A helical minibinder against a clostridial DUF3885 protein

The surface the binder covers on this DUF3885 domain-containing protein from Clostridium is built largely from loops and strand segments, with a few helical residues alongside. It mixes exposed isoleucines, leucines and tyrosines with several acidic side chains. The binder is a 63-residue miniprotein with two helices. All structures and outcomes here are computed, and none has been measured in an assay.

The target sequence is MVNTISDILNDFKIYPIIWKNNKYTLCLNLSKDIDYEKTSDPIYIDTVNKRCIETFKEIFDDKDEIMFIANTYSDDFVYDFVKIKSYIRNKNALKTLNLISKNIEIENEVIEIKHYYLKCKVNDLSYNKLIRHLTEQDLGKNYKGLADYYIVKLNEKIVFRYCLDEYIDIVFDNADNMNEYKSRFLNYYEEQ

The starting binder is MTKDEMLLMKIKLLQMQSATARELEAVENSDDDDDDDEKKARIDELKSILDIIGSMLRAIRKQ

Computed backbone of the complex, before any changes:
Amino acid sequence: MVNTISDILNDFKIYPIIWKNNKYTLCLNLSKDIDYEKTSDPIYIDTVNKRCIETFKEIFDDKDEIMFIANTYSDDFVYDFVKIKSYIRNKNALKTLNLISKNIEIENEVIEIKHYYLKCKVNDLSYNKLIRHLTEQDLGKNYKGLADYYIVKLNEKIVFRYCLDEYIDIVFDNADNMNEYKSRFLNYYEEQ
Amino acid sequence: MTKDEMLLMKIKLLQMQSATARELEAVENSDDDDDDDEKKARIDELKSILDIIGSMLRAIRKQ
């Protein structure tokens, strides 16, 4: 059954801010047992990067159908498109890029939230490049990948997101699926 | 601070971050005849602003 973008956004609470309210979430600390005083050391970034990519590959196979979601905070569609385009190798998938906007009210302000999305296969996504940009951005070394990116494994309904401070969240729609994956990530797992 | 106040502040910081990063990219890619020192000073200023925004976003995450 095909999931709509609205169902995915609502079911997994894909907002510009992650509330950690999702019931079935694995929070992984990619800097576990690494000396934080060495964040300027290239080995630190390389290690975090490697751990993130290894985790991604435990969940995603090259031929898996995914939805790639980007939450952006600019008013400039061309700027947003150039950023998203840089991570998508398949021009046909890129032609299906859609935008959905919705308004939310917070503290008597109306805020527009923009979600760009497309369906593709994992190997259509330059995830090595994306993850590298996200870890570098987190450490203040570049801002080329600036957006919130969510990668959804459609057949299992698993959401992958890189968070700040070298954390990732993996969100599931049920406890059984979460528990099946949890044993693969015990080295980095942190109770919330 | 309430959860809604934190959410609003985070969204505003992300908007500021995006606008500042976009301006940084524009300055870095400019072909103008500006003095290299002036261009470098603007780049350093924008990066400093981005560092401050990043620190604030990390502080919100840790609350």

At the outset, the binder's first helix runs from the target's Ile17, Trp19 and Ile106, past Tyr73, to Asp76 and Tyr79. Its second helix reaches the target's Tyr143 and the stretch around Asp165. Each mutant is made from the incumbent, the best design so far, and compared with it.

We begin with the binder's glutamate 5 to glutamine, which basically moves predicted binding nowhere. The glutamate lies in the first helix against the target's Glu107, a pairing of like charges. Glutamine keeps the packing and removes the charge, while the binder's Lys3 loses contact with the target's Trp19. The repulsion may simply cost little to begin with. The starting design stays.

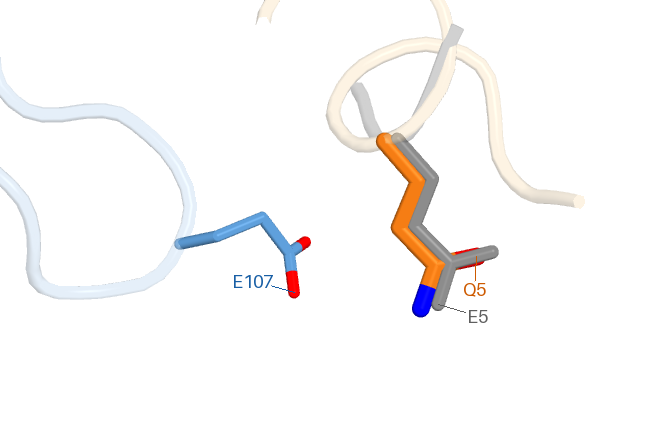
Glutamate 5 to glutamine beside the target's Glu107, with the old side chain gray, the new one orange and target residues blue. Only one of the repeated predictions is pictured each time, with dashes for its possible hydrogen bonds; some don't hold up in repeat predictions, and the text doesn't count them.

The next mutant combines leucine 14 to isoleucine, serine 18 to isoleucine and leucine 50 to aspartate, and the model expects binding to fall steeply. In the incumbent, the first two positions rest on the target's Tyr73 and the third on its Tyr143. The mutant has no reliable docked position, so there are no new contacts to read. Two beta-branched residues could crowd Tyr73, and aspartate is a poor substitute for leucine against a ring, but we cannot apportion the blame. All three are dropped.

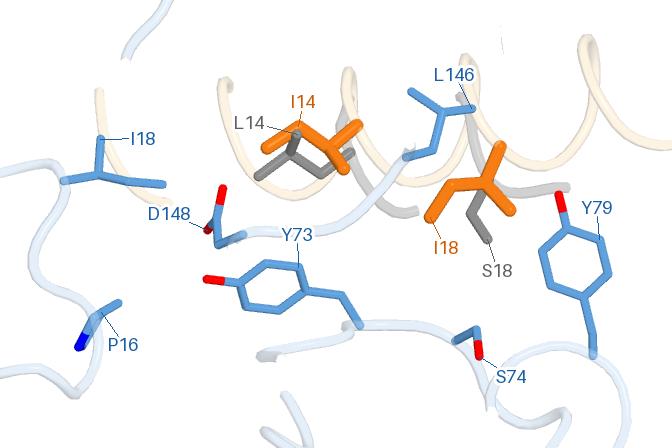
Serine 18 to isoleucine and leucine 14 to isoleucine, with target residues including Pro16, Tyr73 and Leu146.

Versus the incumbent, aspartate 51 to serine is predicted to bind about equally well. This second-helix aspartate only grazes the target's Gly140 and Tyr143, and serine just brushes Tyr143. The binder's Lys3 again loses the target's Trp19. Little seems to be at stake in such a light contact, and the aspartate is retained.

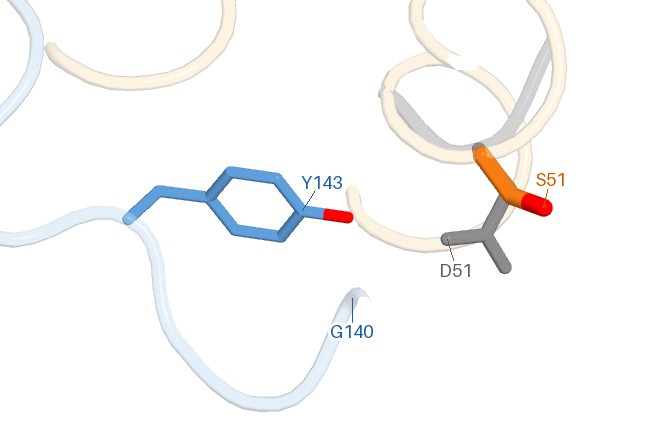
Aspartate 51 to serine, with the target's Gly140 and Tyr143.

Now take threonine 2 to asparagine, lysine 3 to tyrosine and aspartate 4 to lysine, which together improve predicted affinity. Position 2, just before the first helix, skims the target's Glu107 either way. At position 3, lysine lay on the target's Trp19, whereas tyrosine spreads across Ile17, Lys20 and Asn21. At position 4, aspartate pressed on the target's Ile106 and the like-charged Glu107, while lysine only grazes them.

Nearby, the binder's Met6 gains the target's Lys20, its Leu8 gains Ile106, and its Leu7 trades Trp19 for Tyr15. Farther off, the binder's Arg61 loses the target's Leu164. Broader aromatic packing and relief of repulsion are both plausible causes, though no change is isolated. This triple mutant becomes the incumbent.

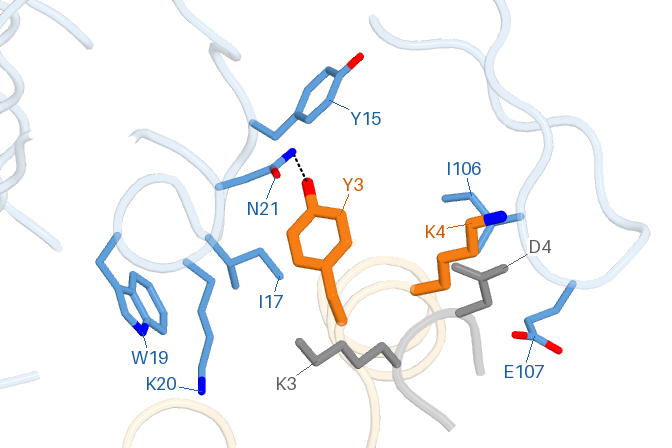
Lysine 3 to tyrosine and aspartate 4 to lysine, with target residues including Ile17, Trp19, Lys20, Asn21, Ile106 and Glu107.

Glutamate 5 to tyrosine pushes predicted binding downward. Locally it looks attractive, replacing the charge repulsion with a hydrogen bond to the target's Glu107, and the binder's Glu25 gains another to the target's Tyr79. But the binder's Tyr3, Met6 and Leu7 lose the target's Asn21, Lys20 and Tyr15, respectively. Since the smaller glutamine was tolerated earlier, I suspect the ring shifts how this end of the helix sits. Glutamate stays.

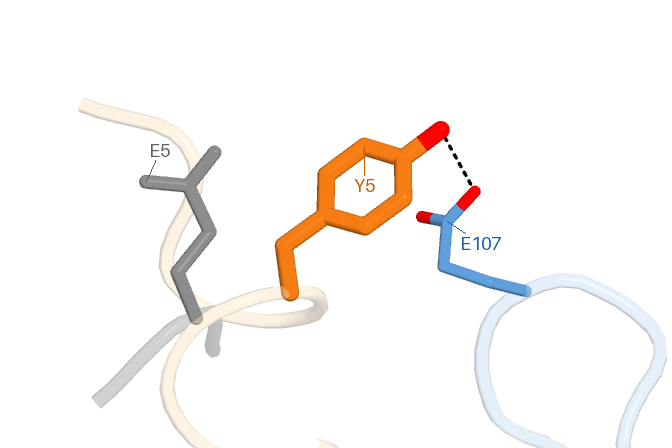
Glutamate 5 to tyrosine, with the target's Glu107.

For tyrosine 3 to glycine, glutamine 17 to alanine and arginine 22 to tyrosine, made together, the model expects a large fall in binding. The changes strip away the ring on the target's Ile17, Lys20 and Asn21, shorten the side chain on its Leu146, and remove the charge that pairs with its Asp76. Glycine also tends to destabilize helices. The model cannot place this mutant with confidence, and any of these losses could contribute. The incumbent stands.

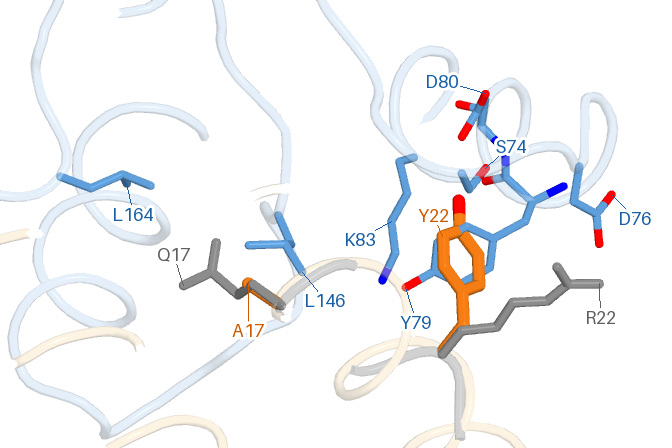
Arginine 22 to tyrosine and glutamine 17 to alanine, overlaid on the earlier design's pose, with target residues including Asp76, Tyr79 and Leu146.

Against the incumbent, the combination of tyrosine 3 to lysine, leucine 14 to phenylalanine and arginine 22 to lysine is predicted to bind far worse. Lysine 3 makes no lasting contact where the ring had been. Phenylalanine keeps the target's Tyr73 but exchanges Pro16 for Ile17, and the binder's Met6, Leu7 and Lys10 lose the target's Lys20, Tyr15 and Pro16, respectively, despite a few gains elsewhere. Lysine 22 preserves both the salt bridge to the target's Asp76 and the packing on Tyr79. Suspicion therefore falls on positions 3 and 14, though that is only an inference, and nothing is carried forward.

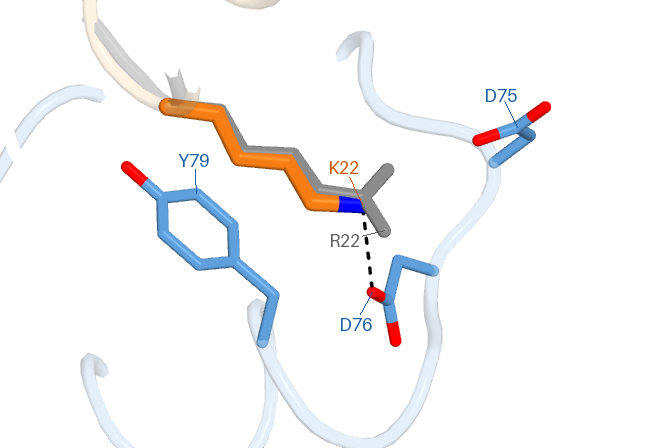
Arginine 22 to lysine, with the target's Asp75, Asp76 and Tyr79.

Consider next lysine 10 to alanine, which improves predicted affinity for the target. This first-helix lysine packs on the target's Pro16 and Ile17 and hydrogen bonds to the Pro16 backbone, but it also brings a positive charge close to the target's Arg161. Alanine keeps only the packing on Pro16, and the binder's Glu25 picks up a hydrogen bond to the target's Tyr79. Shedding the repulsion, with a small residue that suits a helix, probably outweighs the lost contacts. The alanine mutant is the new incumbent.

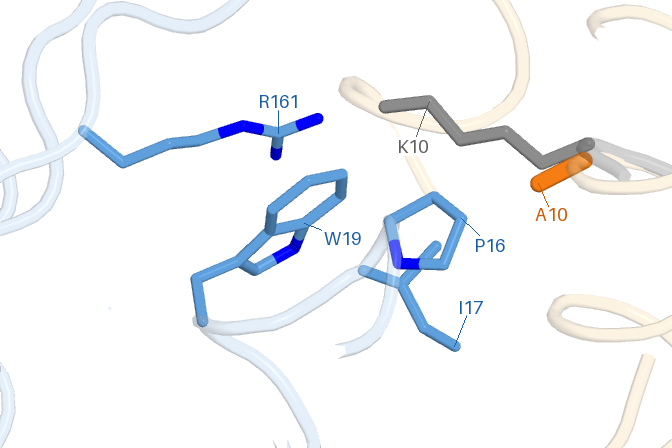
Lysine 10 to alanine, with the target's Pro16, Ile17, Trp19 and Arg161.

Glutamine 63 to leucine leaves predicted binding basically where it was. This is the binder's last residue, beyond the second helix, and either side chain makes only glancing contact with the target's Lys20. Leucine apparently finds nothing to bury itself against, and is not kept.

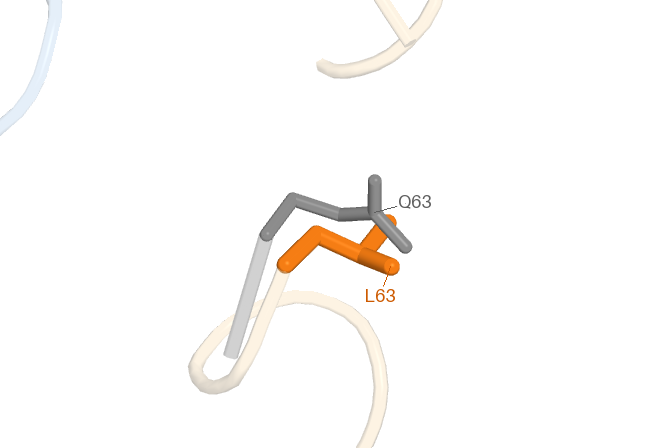
Glutamine 63 to leucine, with no target residue near enough to draw.

For isoleucine 52 to alanine, the model expects binding to hold. Neither side chain at this second-helix position makes a persistent contact with the target, so the interface presumably has little to lose. The isoleucine remains.

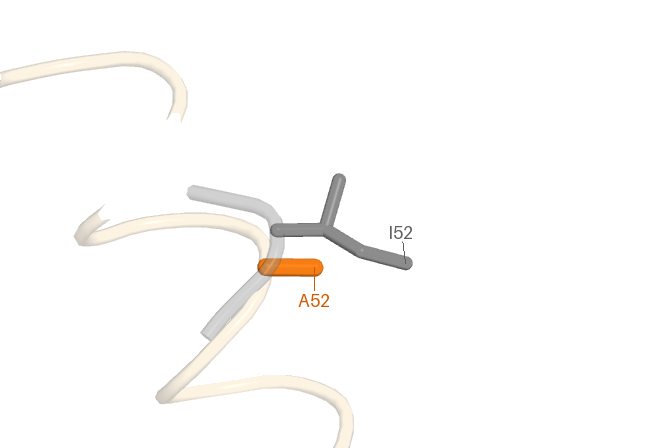
Isoleucine 52 to alanine, with no target residue within drawing range.

Compared with the incumbent, lysine 62 to glutamate is predicted to bind about as well. The lysine, at the end of the second helix, scarcely reaches the target's Asp165, and glutamate puts a like charge near it. Water may well screen the repulsion at this fringe of the interface. We keep the lysine.

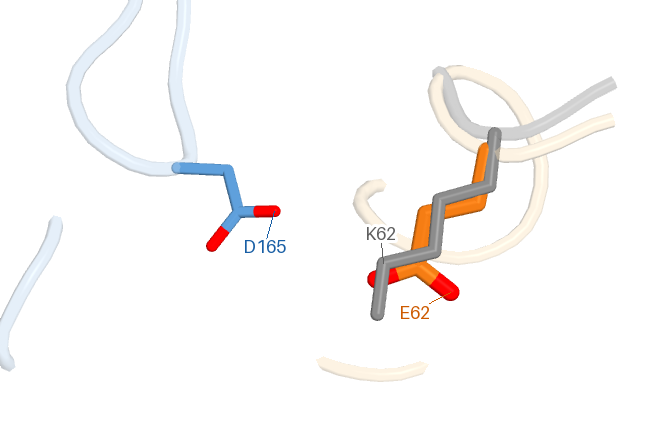
Lysine 62 to glutamate, with the target's Asp165.

Then comes glutamine 17 to histidine, which raises predicted affinity. Glutamine, midway along the first helix, packs only on the target's Leu146. Histidine covers both Gly145 and Leu146 and hydrogen bonds to the Leu146 backbone. A flat ring with polar nitrogens seems well suited to a loop with accessible main chain.

Around it, the binder's Ile11, Leu14 and Ala21 gain the target's Tyr73, Leu146 and Lys144, respectively. The costs are the hydrogen bonds from the binder's Tyr3 and Glu25 to the target's Asn21 and Tyr79, and the packing of its Leu8 on the target's Glu107. The middle of the helix appears to seat more closely, and this mutant takes over as incumbent.

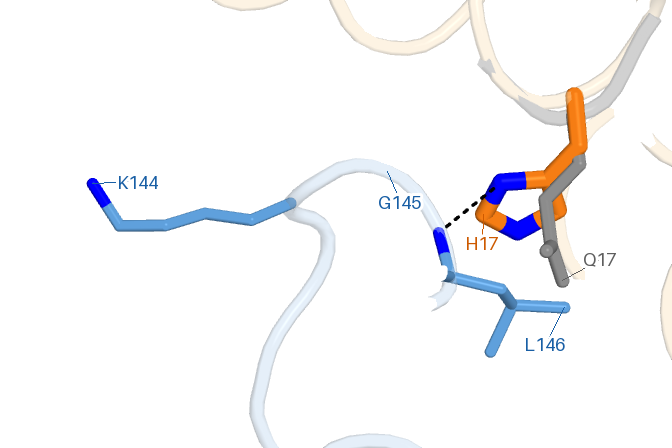
Glutamine 17 to histidine, with the target's Lys144, Gly145 and Leu146.

Glutamine 15 to valine pushes predicted binding essentially neither up nor down. Both residues pack on the target's Tyr73 from the first helix, suggesting that this contact is not fussy about polarity. Glutamine is retained.

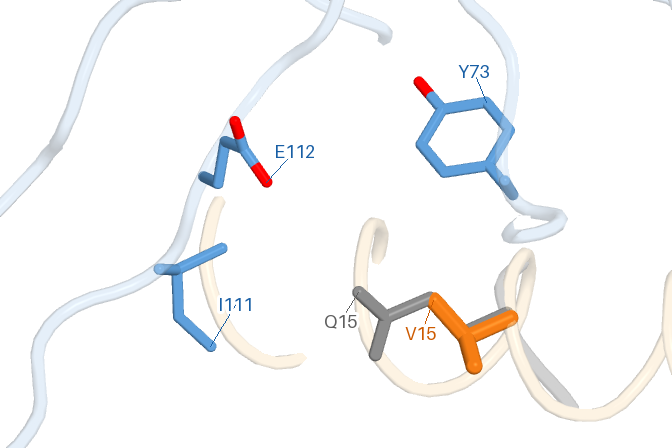
Glutamine 15 to valine, with the target's Tyr73, Ile111 and Glu112.

With glutamate 25 to aspartate, the model expects binding to hold. Glutamate, late in the first helix, merely brushes the target's Tyr79, while aspartate packs on it and forms a salt bridge with Lys144. The binder's Tyr3 also regains contacts with the target's Lys20 and Asn21, though its Ala21 loses Lys144. The contacts do not explain the lack of improvement, and the incumbent stays.

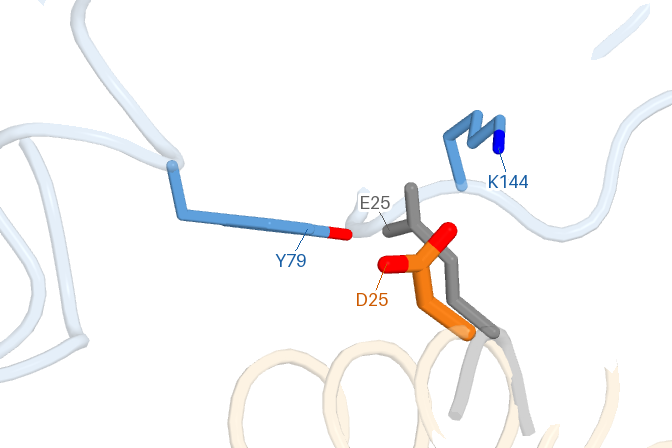
Glutamate 25 to aspartate, with the target's Tyr79 and Lys144.

Versus the incumbent, isoleucine 11 to methionine is predicted to bind worse. The isoleucine sits against the target's Tyr73, Ile111 and Ile113. Methionine keeps the first two and reaches Tyr15 and Pro16, but gives up Ile113. The binder's Tyr3 and Leu8 recover some contacts, yet its Leu14 loses the target's Leu146 and its Arg58 loses a salt bridge to the target's Asp165. The longer, more flexible side chain probably fits this hydrophobic patch less well, and it is discarded.

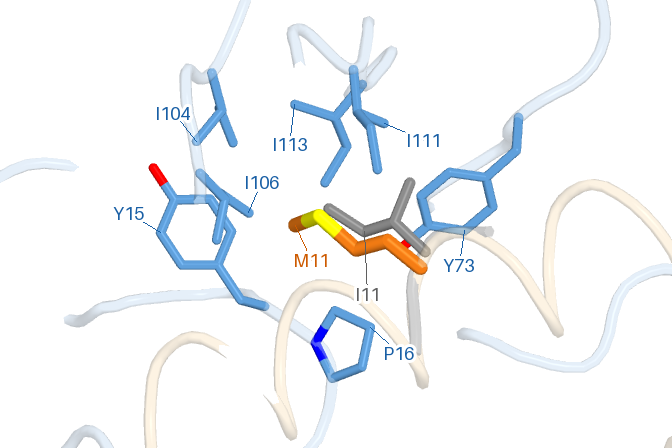
Isoleucine 11 to methionine, with target residues including Tyr15, Pro16, Tyr73, Ile111 and Ile113.

The best design overall is thus the histidine 17 mutant, which also carries Asn2, Tyr3, Lys4 and Ala10. It is predicted to bind far better than the start, with a confidently modelled interface.

Its sequence is MNYKEMLLMAIKLLQMHSATARELEAVENSDDDDDDDEKKARIDELKSILDIIGSMLRAIRKQ

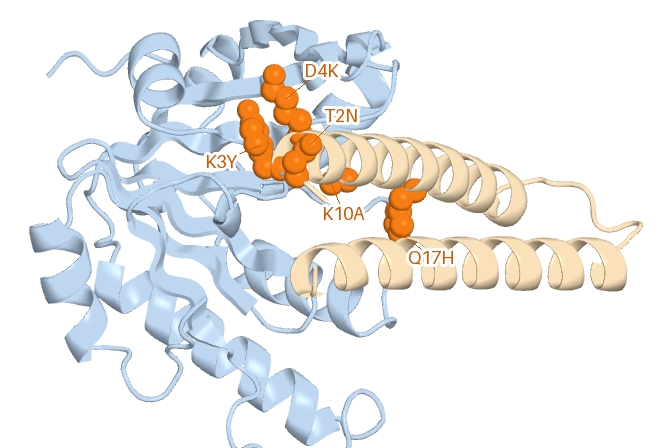
The final complex, with the target pale blue, the binder pale orange and the side chains that differ from the start as orange spheres.

The predictions favor a first helix with a closely fitted hydrophobic face. The binder's Leu7, Leu8, Ile11 and Leu14 together cover the target's Tyr15, Pro16, Ile17, Tyr73, Leu146 and the strand isoleucines 104, 106, 111 and 113, with branched isoleucine preferred over methionine at binder position 11. They also favor a small, uncharged residue at 10 and histidine at 17 against the target's Leu146 loop. Tyrosine at 3 with lysine at 4 is favored too, though only as part of a group.

Around this core, the modelled interface pairs positive side chains with the target's acids: the binder's Lys12 with Glu109, Arg22 with Asp75 and Asp76, Arg58 with Asp138 and Asp165, and Arg61 with Asp169. The binder's Leu50 and its neighbors cover the target's Tyr143. Most of these contacts were never tested alone.

The predictions argue against a positive charge near the target's Arg161 and a bulky ring at binder position 5. They also counsel care at binder positions 14 and 22, which were changed only in combinations that fared much worse. The substitutions tried at 15, 25, 51, 52, 62 and 63 make little predicted difference, and an extra hydrogen bond or salt bridge does not by itself promise a better design.